The starting design is an 80-residue helical minibinder that rests its first, third and fifth helices against a largely helical face of its target, a bacterial anti-sigma factor antagonist.

The target: MEIRRSDEGTQVTLSVKGEIEVYSLPEFSRQVEALLDGPATVVLDLEALDYIDSSGLGFLVTLHERMERQGQRLILANLRSHVTRVFKITRLDQILDIRSGNEASTGA

The starting binder: SNYAYFKKMFAPYNREAYENMSEEHIKERIVFYGSIIEEEVLGVSDEEPIREKVRGMSLEELMELDEILAKKFDELIRSQ

On the binder's first helix, Phe6 and Phe10 cover a mostly hydrophobic patch around target Leu92, while Tyr3 and Lys7 meet a polar rim. The third helix lies against target Ile89, and the fifth reaches the loop carrying target Tyr51. All structures and outcomes here are computed predictions, and real binding may differ.

What happens with lysine in place of Ile36, which leans on target Ile89? The modelled interface deteriorates. Lysine keeps that contact and hydrogen-bonds to the backbone of Ile89, but its positive charge sits near target Arg91, probably a source of repulsion.

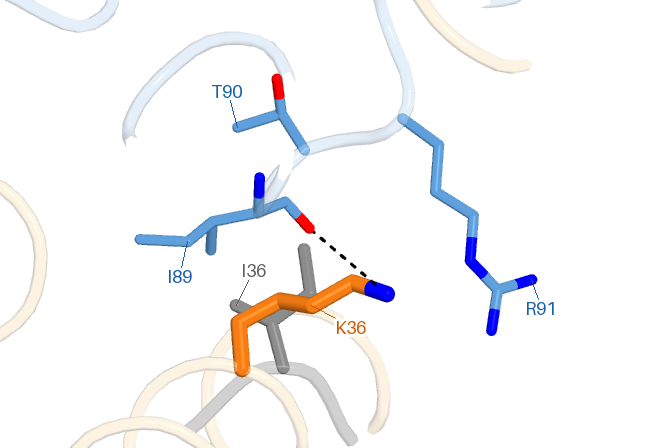
Lysine in place of Ile36 beside target Ile89, Thr90 and Arg91, with the old side chain gray, the new one orange and the target blue. Throughout, dashed lines are the polar contacts of just the one model drawn; a bond that most other predictions lack is treated as absent in the text.

How about phenylalanine in place of both Lys7 and Met9? Lys7 touches target Thr62 and forms a salt bridge with Glu65, while Met9 has no steady partner. The pair is predicted to be very damaging. No reliable binding pose emerges; the missing salt bridge may contribute, but either replacement could be responsible.

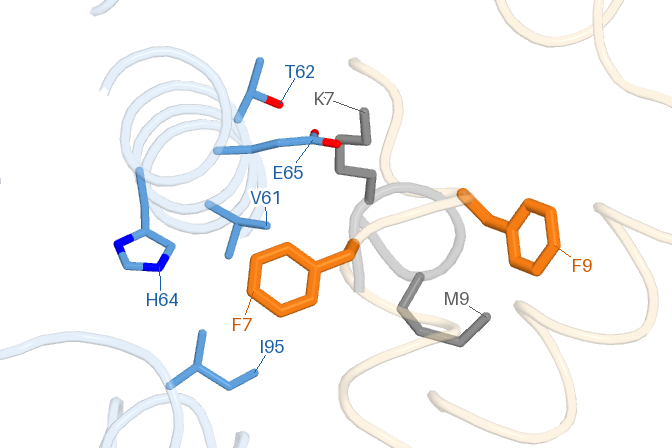
Phenylalanine in place of Lys7 and Met9, with target Thr62 and Glu65.

What does arginine do in place of Phe6, whose ring nestles among target Val61, Arg91, Leu92 and Ile95? This variant is predicted to bind more weakly. Arginine retains only Ile95, and its charge likely suits neither the greasy patch nor the target's Arg91.

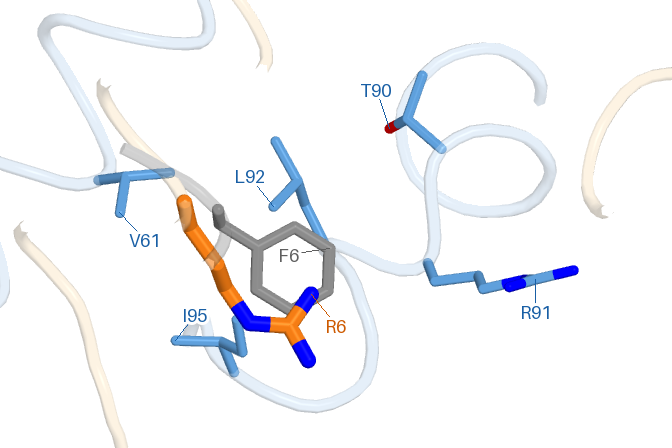
Arginine in place of Phe6, with target Val61, Arg91, Leu92 and Ile95.

And proline in place of that same Phe6, with tyrosine in place of Glu39, which has no steady target contact? The design badly underperforms in silico and cannot be placed with confidence. Proline removes the ring and lacks the backbone hydrogen-bond donor a helix uses, making it a plausible culprit.

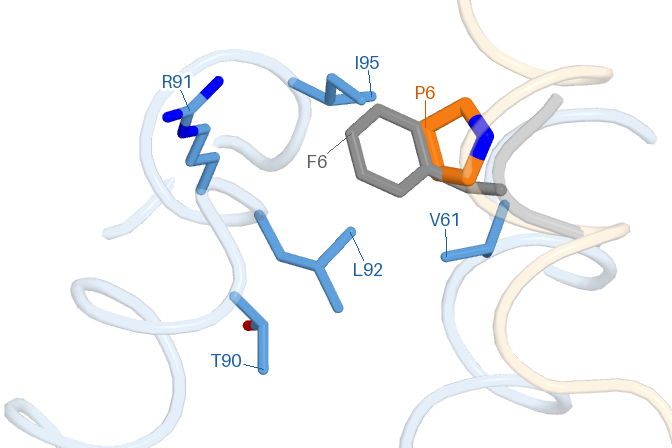
Proline in place of Phe6, with target Val61, Leu92 and Ile95.

What comes of aspartate in place of Glu40, which pairs with target Arg85 and lies against Ile89? It is predicted to be harmless, though no gain, and is not kept. The shorter acid loses both contacts, suggesting that they contribute little.

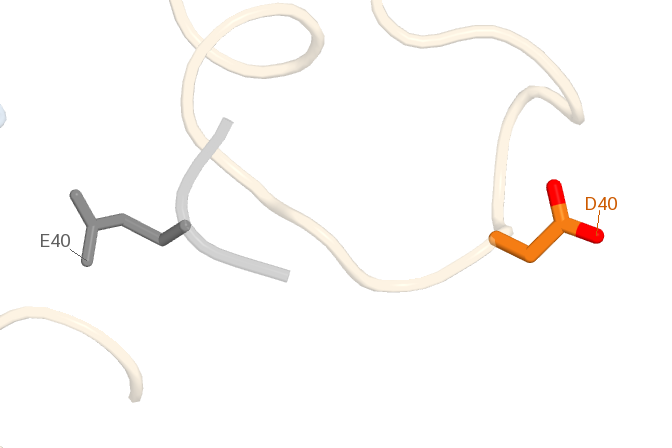
Aspartate in place of Glu40, with the old binder overlaid on the new pose and no target residue close enough to draw.

How does the binder fare with lysine in place of Tyr3 and serine in place of Phe32? Tyr3 hydrogen-bonds to target His64 and Glu68 and also contacts Glu65 and Ile95; Phe32 grazes target Thr90 and Arg91. The modelled interface deteriorates sharply, leaving no dependable pose. Losing both rings may cost packing at the interface and within the binder.

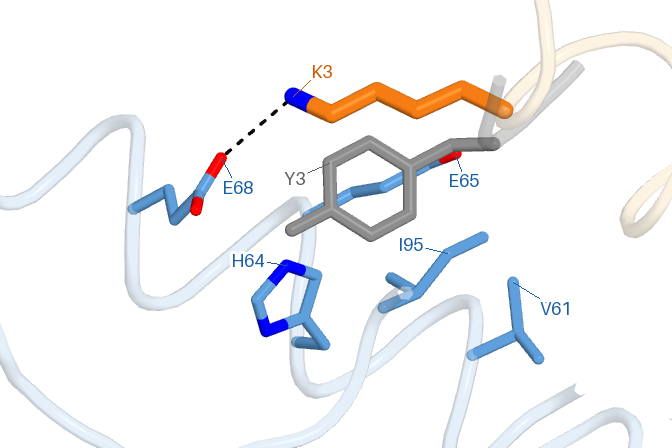
Lysine in place of Tyr3, with target His64, Glu65, Glu68 and Ile95.

What about arginine in place of Tyr3 on that same rim, plus isoleucine in place of Leu76, which has no steady target partner? The combination underperforms in silico. Arginine keeps the hydrogen bond to target His64 and forms a salt bridge with Glu68, but misses Ile95. A flat ring may fit better here, although the second replacement clouds the comparison.

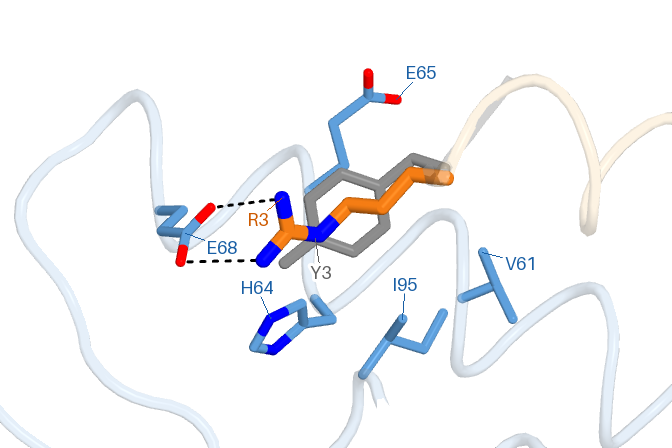
Arginine in place of Tyr3, with target His64, Glu68 and Ile95.

What does proline in place of Phe6, over the target's Leu92 patch, do alone? It is predicted to be severely harmful. Again no trustworthy pose appears, so this replacement suffices for a loss like the fourth round's, probably through lost packing and a disturbed helix.

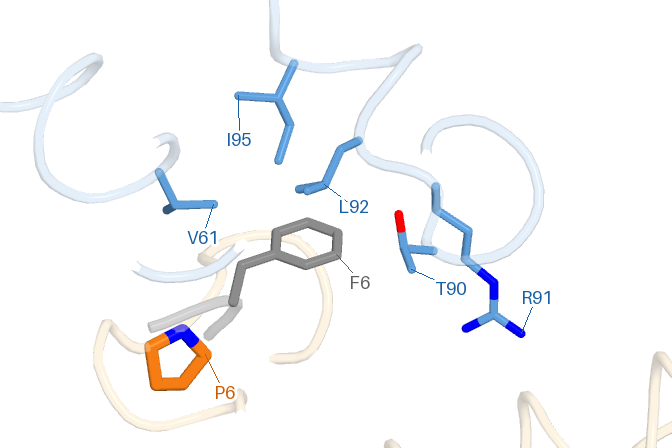
Proline in place of Phe6, with target Val61, Arg91, Leu92 and Ile95.

How about lysine in place of Phe6 at that patch, with methionine in place of Phe73, which rests on target Thr90? The design is predicted to bind more weakly. Lysine holds only target Ile95 and methionine just brushes Thr90, though binder Ile77 gains target Tyr51. As with arginine, a flexible, charged chain seems a poor substitute for the ring.

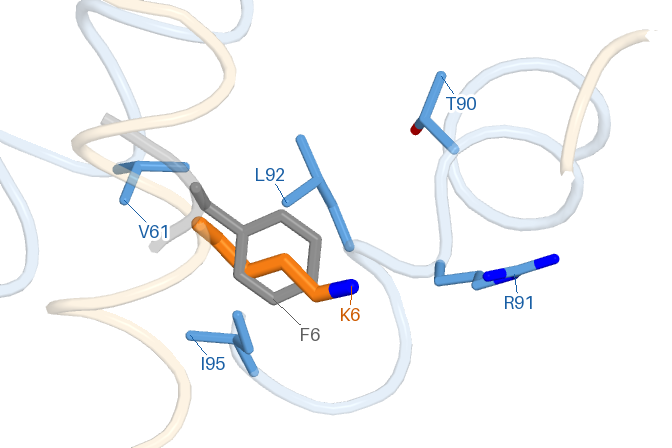
Lysine in place of Phe6, with target Val61, Arg91, Leu92 and Ile95.

What follows from aspartate in place of Glu39, a residue with no lasting hold on the target? The prediction is about unchanged, so the starting design remains the current lead. Aspartate finds no partner either. Binder Asn2 picks up target Ile95, while binder Glu40 loses its salt bridge to target Arg85, which again looks dispensable.

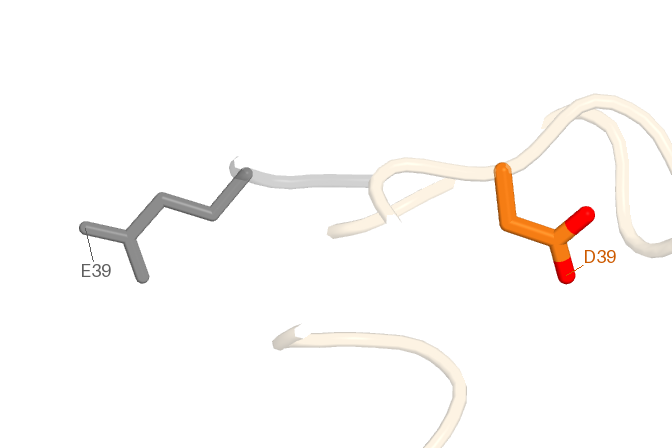
Aspartate in place of Glu39, with the old binder overlaid on the new pose and no target residue in drawing range.

What about alanine in place of Pro49 and isoleucine in place of Met63, on the fourth and fifth helices, where neither steadily touches the target? This pair outperforms in silico and becomes the current lead. The new residues make no steady target contacts that would explain it. Alanine may stabilize its helix better than proline, but neither replacement is tested alone.

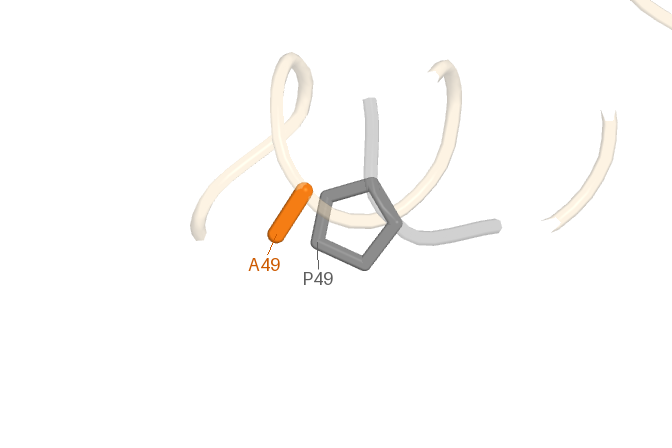
Alanine in place of Pro49, with no target residue near enough to show.

How does tyrosine do in place of Phe6, still set among target Val61, Arg91, Leu92 and Ile95? It is predicted to be tolerated, with no real gain, and phenylalanine stays. Tyrosine keeps the hydrophobic partners and hydrogen-bonds to the backbone of target Thr90. Packing shifts elsewhere, and binder Ser35 and Glu47 lose polar links to target Arg91. Preserving the ring appears to be what counts.

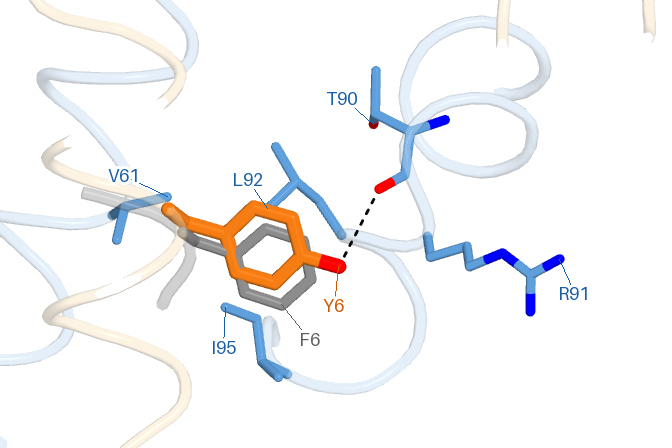
Tyrosine in place of Phe6, with target Val61, Thr90, Leu92 and Ile95.

What if tyrosine in place of Phe6 comes with valine in place of Phe10, which covers target Ser54, Leu57, Gly58 and Leu92? The modelled interface deteriorates greatly, and the pose becomes uncertain. Since tyrosine alone is tolerated, suspicion falls on valine, which is smaller and less suited to a helix.

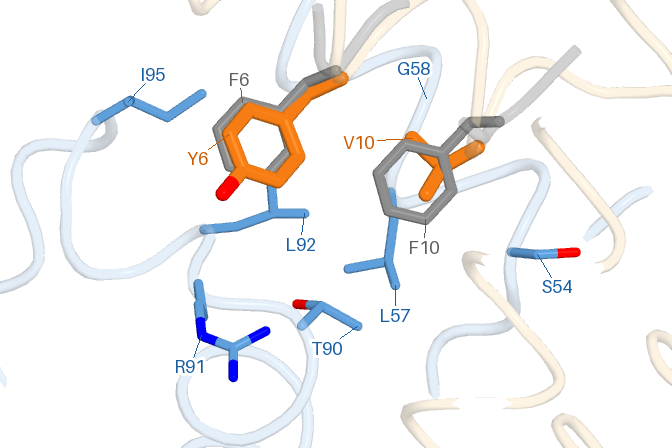
Tyrosine in place of Phe6 and valine in place of Phe10, with target Leu57, Gly58, Leu92 and Ile95.

And asparagine in place of Phe6 on the hydrophobic patch, with glutamine in place of Glu40, the partner of target Arg85 and Ile89? This design is predicted to bind far more weakly. Asparagine reaches only target Leu92 and Ile95, while glutamine swaps the salt bridge for a hydrogen bond. Binder Ile36 loses target Ile89, and polar links to target Arg91 vanish. The small, polar asparagine is the likelier cause, though this round cannot isolate it.

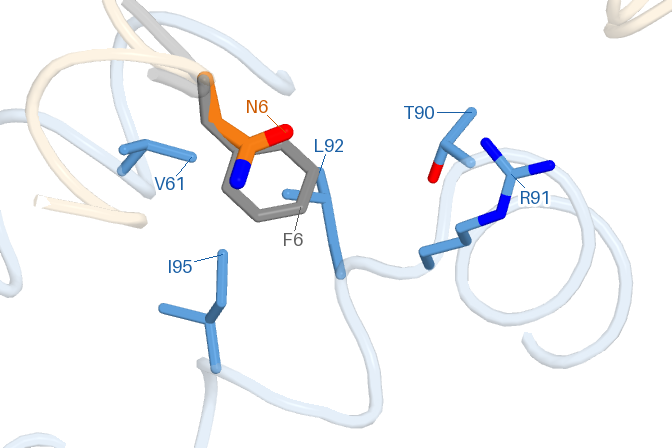
Asparagine in place of Phe6, with target Val61, Arg91, Leu92 and Ile95.

At the same two sites, what about arginine in place of Phe6 and aspartate in place of Glu40? Together they are predicted to be highly damaging, and no convincing pose remains. The loss is larger than either caused on the starting design, so the salt bridge may matter more once the ring is gone.

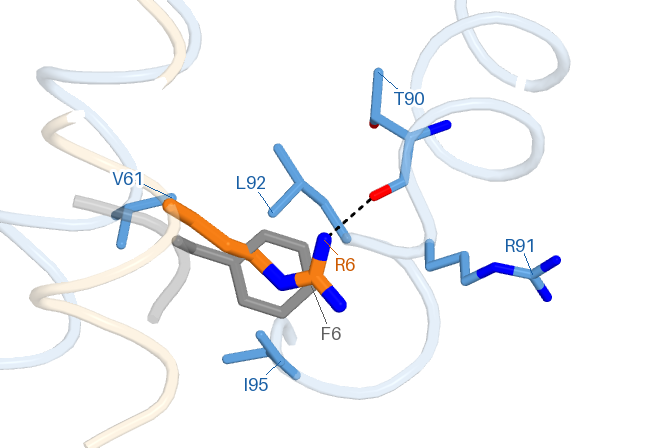
Arginine in place of Phe6, with target Val61, Arg91, Leu92 and Ile95.

What happens with alanine in place of Phe10, over target Ser54, Leu57, Gly58 and Leu92? The variant underperforms by a wide margin in silico and finds no reliable placement. Alanine suits helices, so lost bulk is the probable reason: target Gly58 has no side chain, leaving room that a ring can fill.

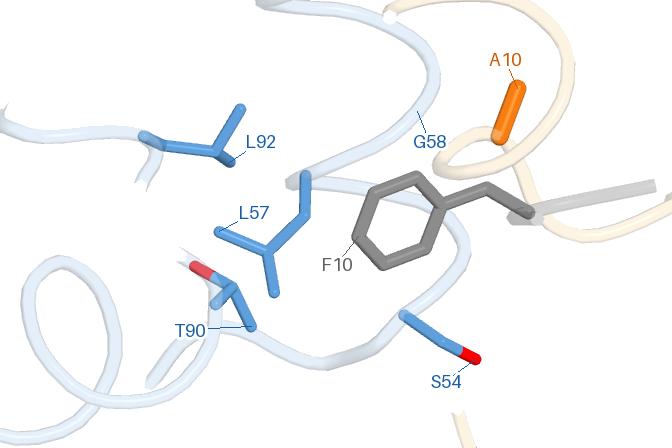
Alanine in place of Phe10, with target Ser54, Leu57, Gly58 and Leu92.

How about proline in place of that same Phe10, with leucine in place of Asn2, a loop residue that skims target Ile95? The pair is predicted to be very harmful. With no dependable pose to inspect, the lost ring and a disrupted helix are the best guess; leucine's part is unknown.

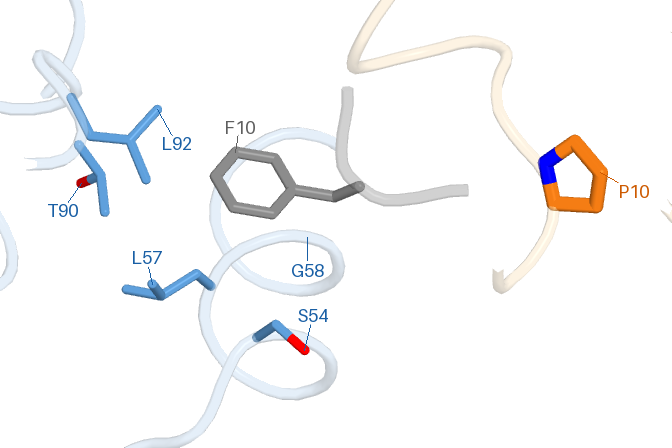
Proline in place of Phe10, overlaid on the earlier design's pose, with target Leu57, Gly58 and Leu92.

What does arginine do in place of the terminal Gln80, which hydrogen-bonds to target Arg85 and touches Val86 and Ile89? The modelled interface improves, and the replacement joins the current lead. Arginine itself merely grazes target His82. Binder Phe32 and Ile36 now press on target Thr90 and binder Phe73 on target Ser54, while binder Ser35 loses target Arg91. Freeing the tail may let the helices settle more snugly.

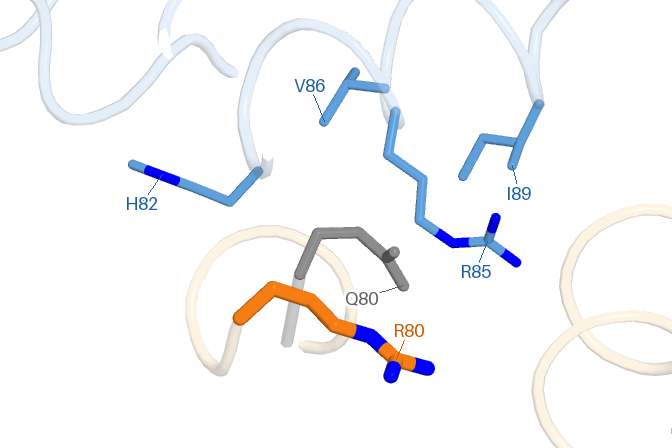
Arginine in place of Gln80, with target His82, Arg85, Val86 and Ile89.

What about proline in place of Asp74, which hydrogen-bonds to target Tyr51 and Ser54 despite sitting near the like-charged Asp53? The variant is predicted to bind much more weakly and is dropped. Proline only rests against target Tyr51, and contacts shift elsewhere, with binder Glu40 losing its partners. The missing hydrogen bonds and a strained fifth helix could both contribute.

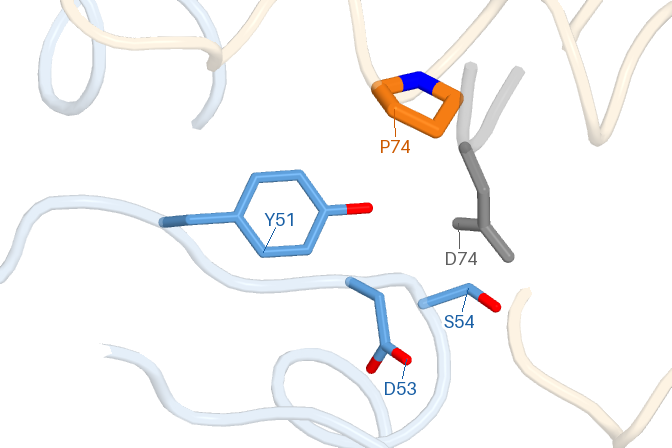
Proline in place of Asp74, with target Tyr51, Asp53 and Ser54.

The best design overall carries alanine in place of Pro49, isoleucine in place of Met63 and arginine in place of Gln80. It far outperforms the start in silico, with a confidently predicted interface.

Its sequence: SNYAYFKKMFAPYNREAYENMSEEHIKERIVFYGSIIEEEVLGVSDEEAIREKVRGMSLEELIELDEILAKKFDELIRSR

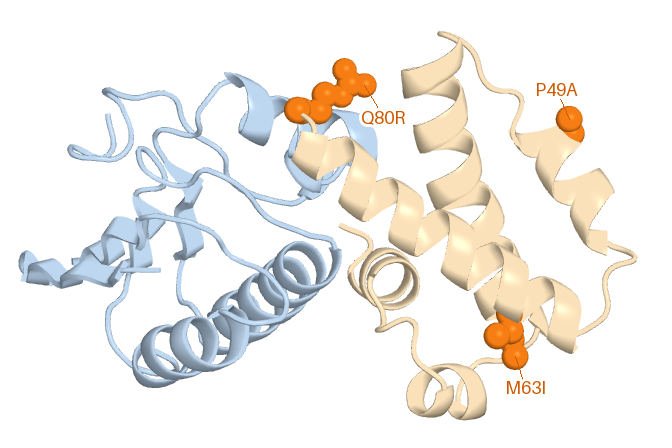
The final complex, with the target pale blue, the binder pale orange and side chains that differ from the start as orange spheres.

Against this target, the predictions favor aromatic rings on the binder's first helix: phenylalanine or tyrosine at position 6 for target Val61, Leu92 and Ile95, and phenylalanine at position 10 over target Leu57 and Gly58. They also support keeping binder Tyr3 and Lys7 at the acidic rim, though these are only changed alongside other residues. Binder Asp74 supplies hydrogen bonds around target Ser54, while binder Phe32, Ile36 and Phe73 provide nonpolar packing around target Thr90.

The modelled gains come from positions that end up with little or no target contact, and the salt bridge from binder Glu40 looks optional while the rings are intact. The things to avoid in the binder are charged or small side chains at position 6, small ones at 10, positive charge at 36 beside target Arg91, and proline in the contact helices.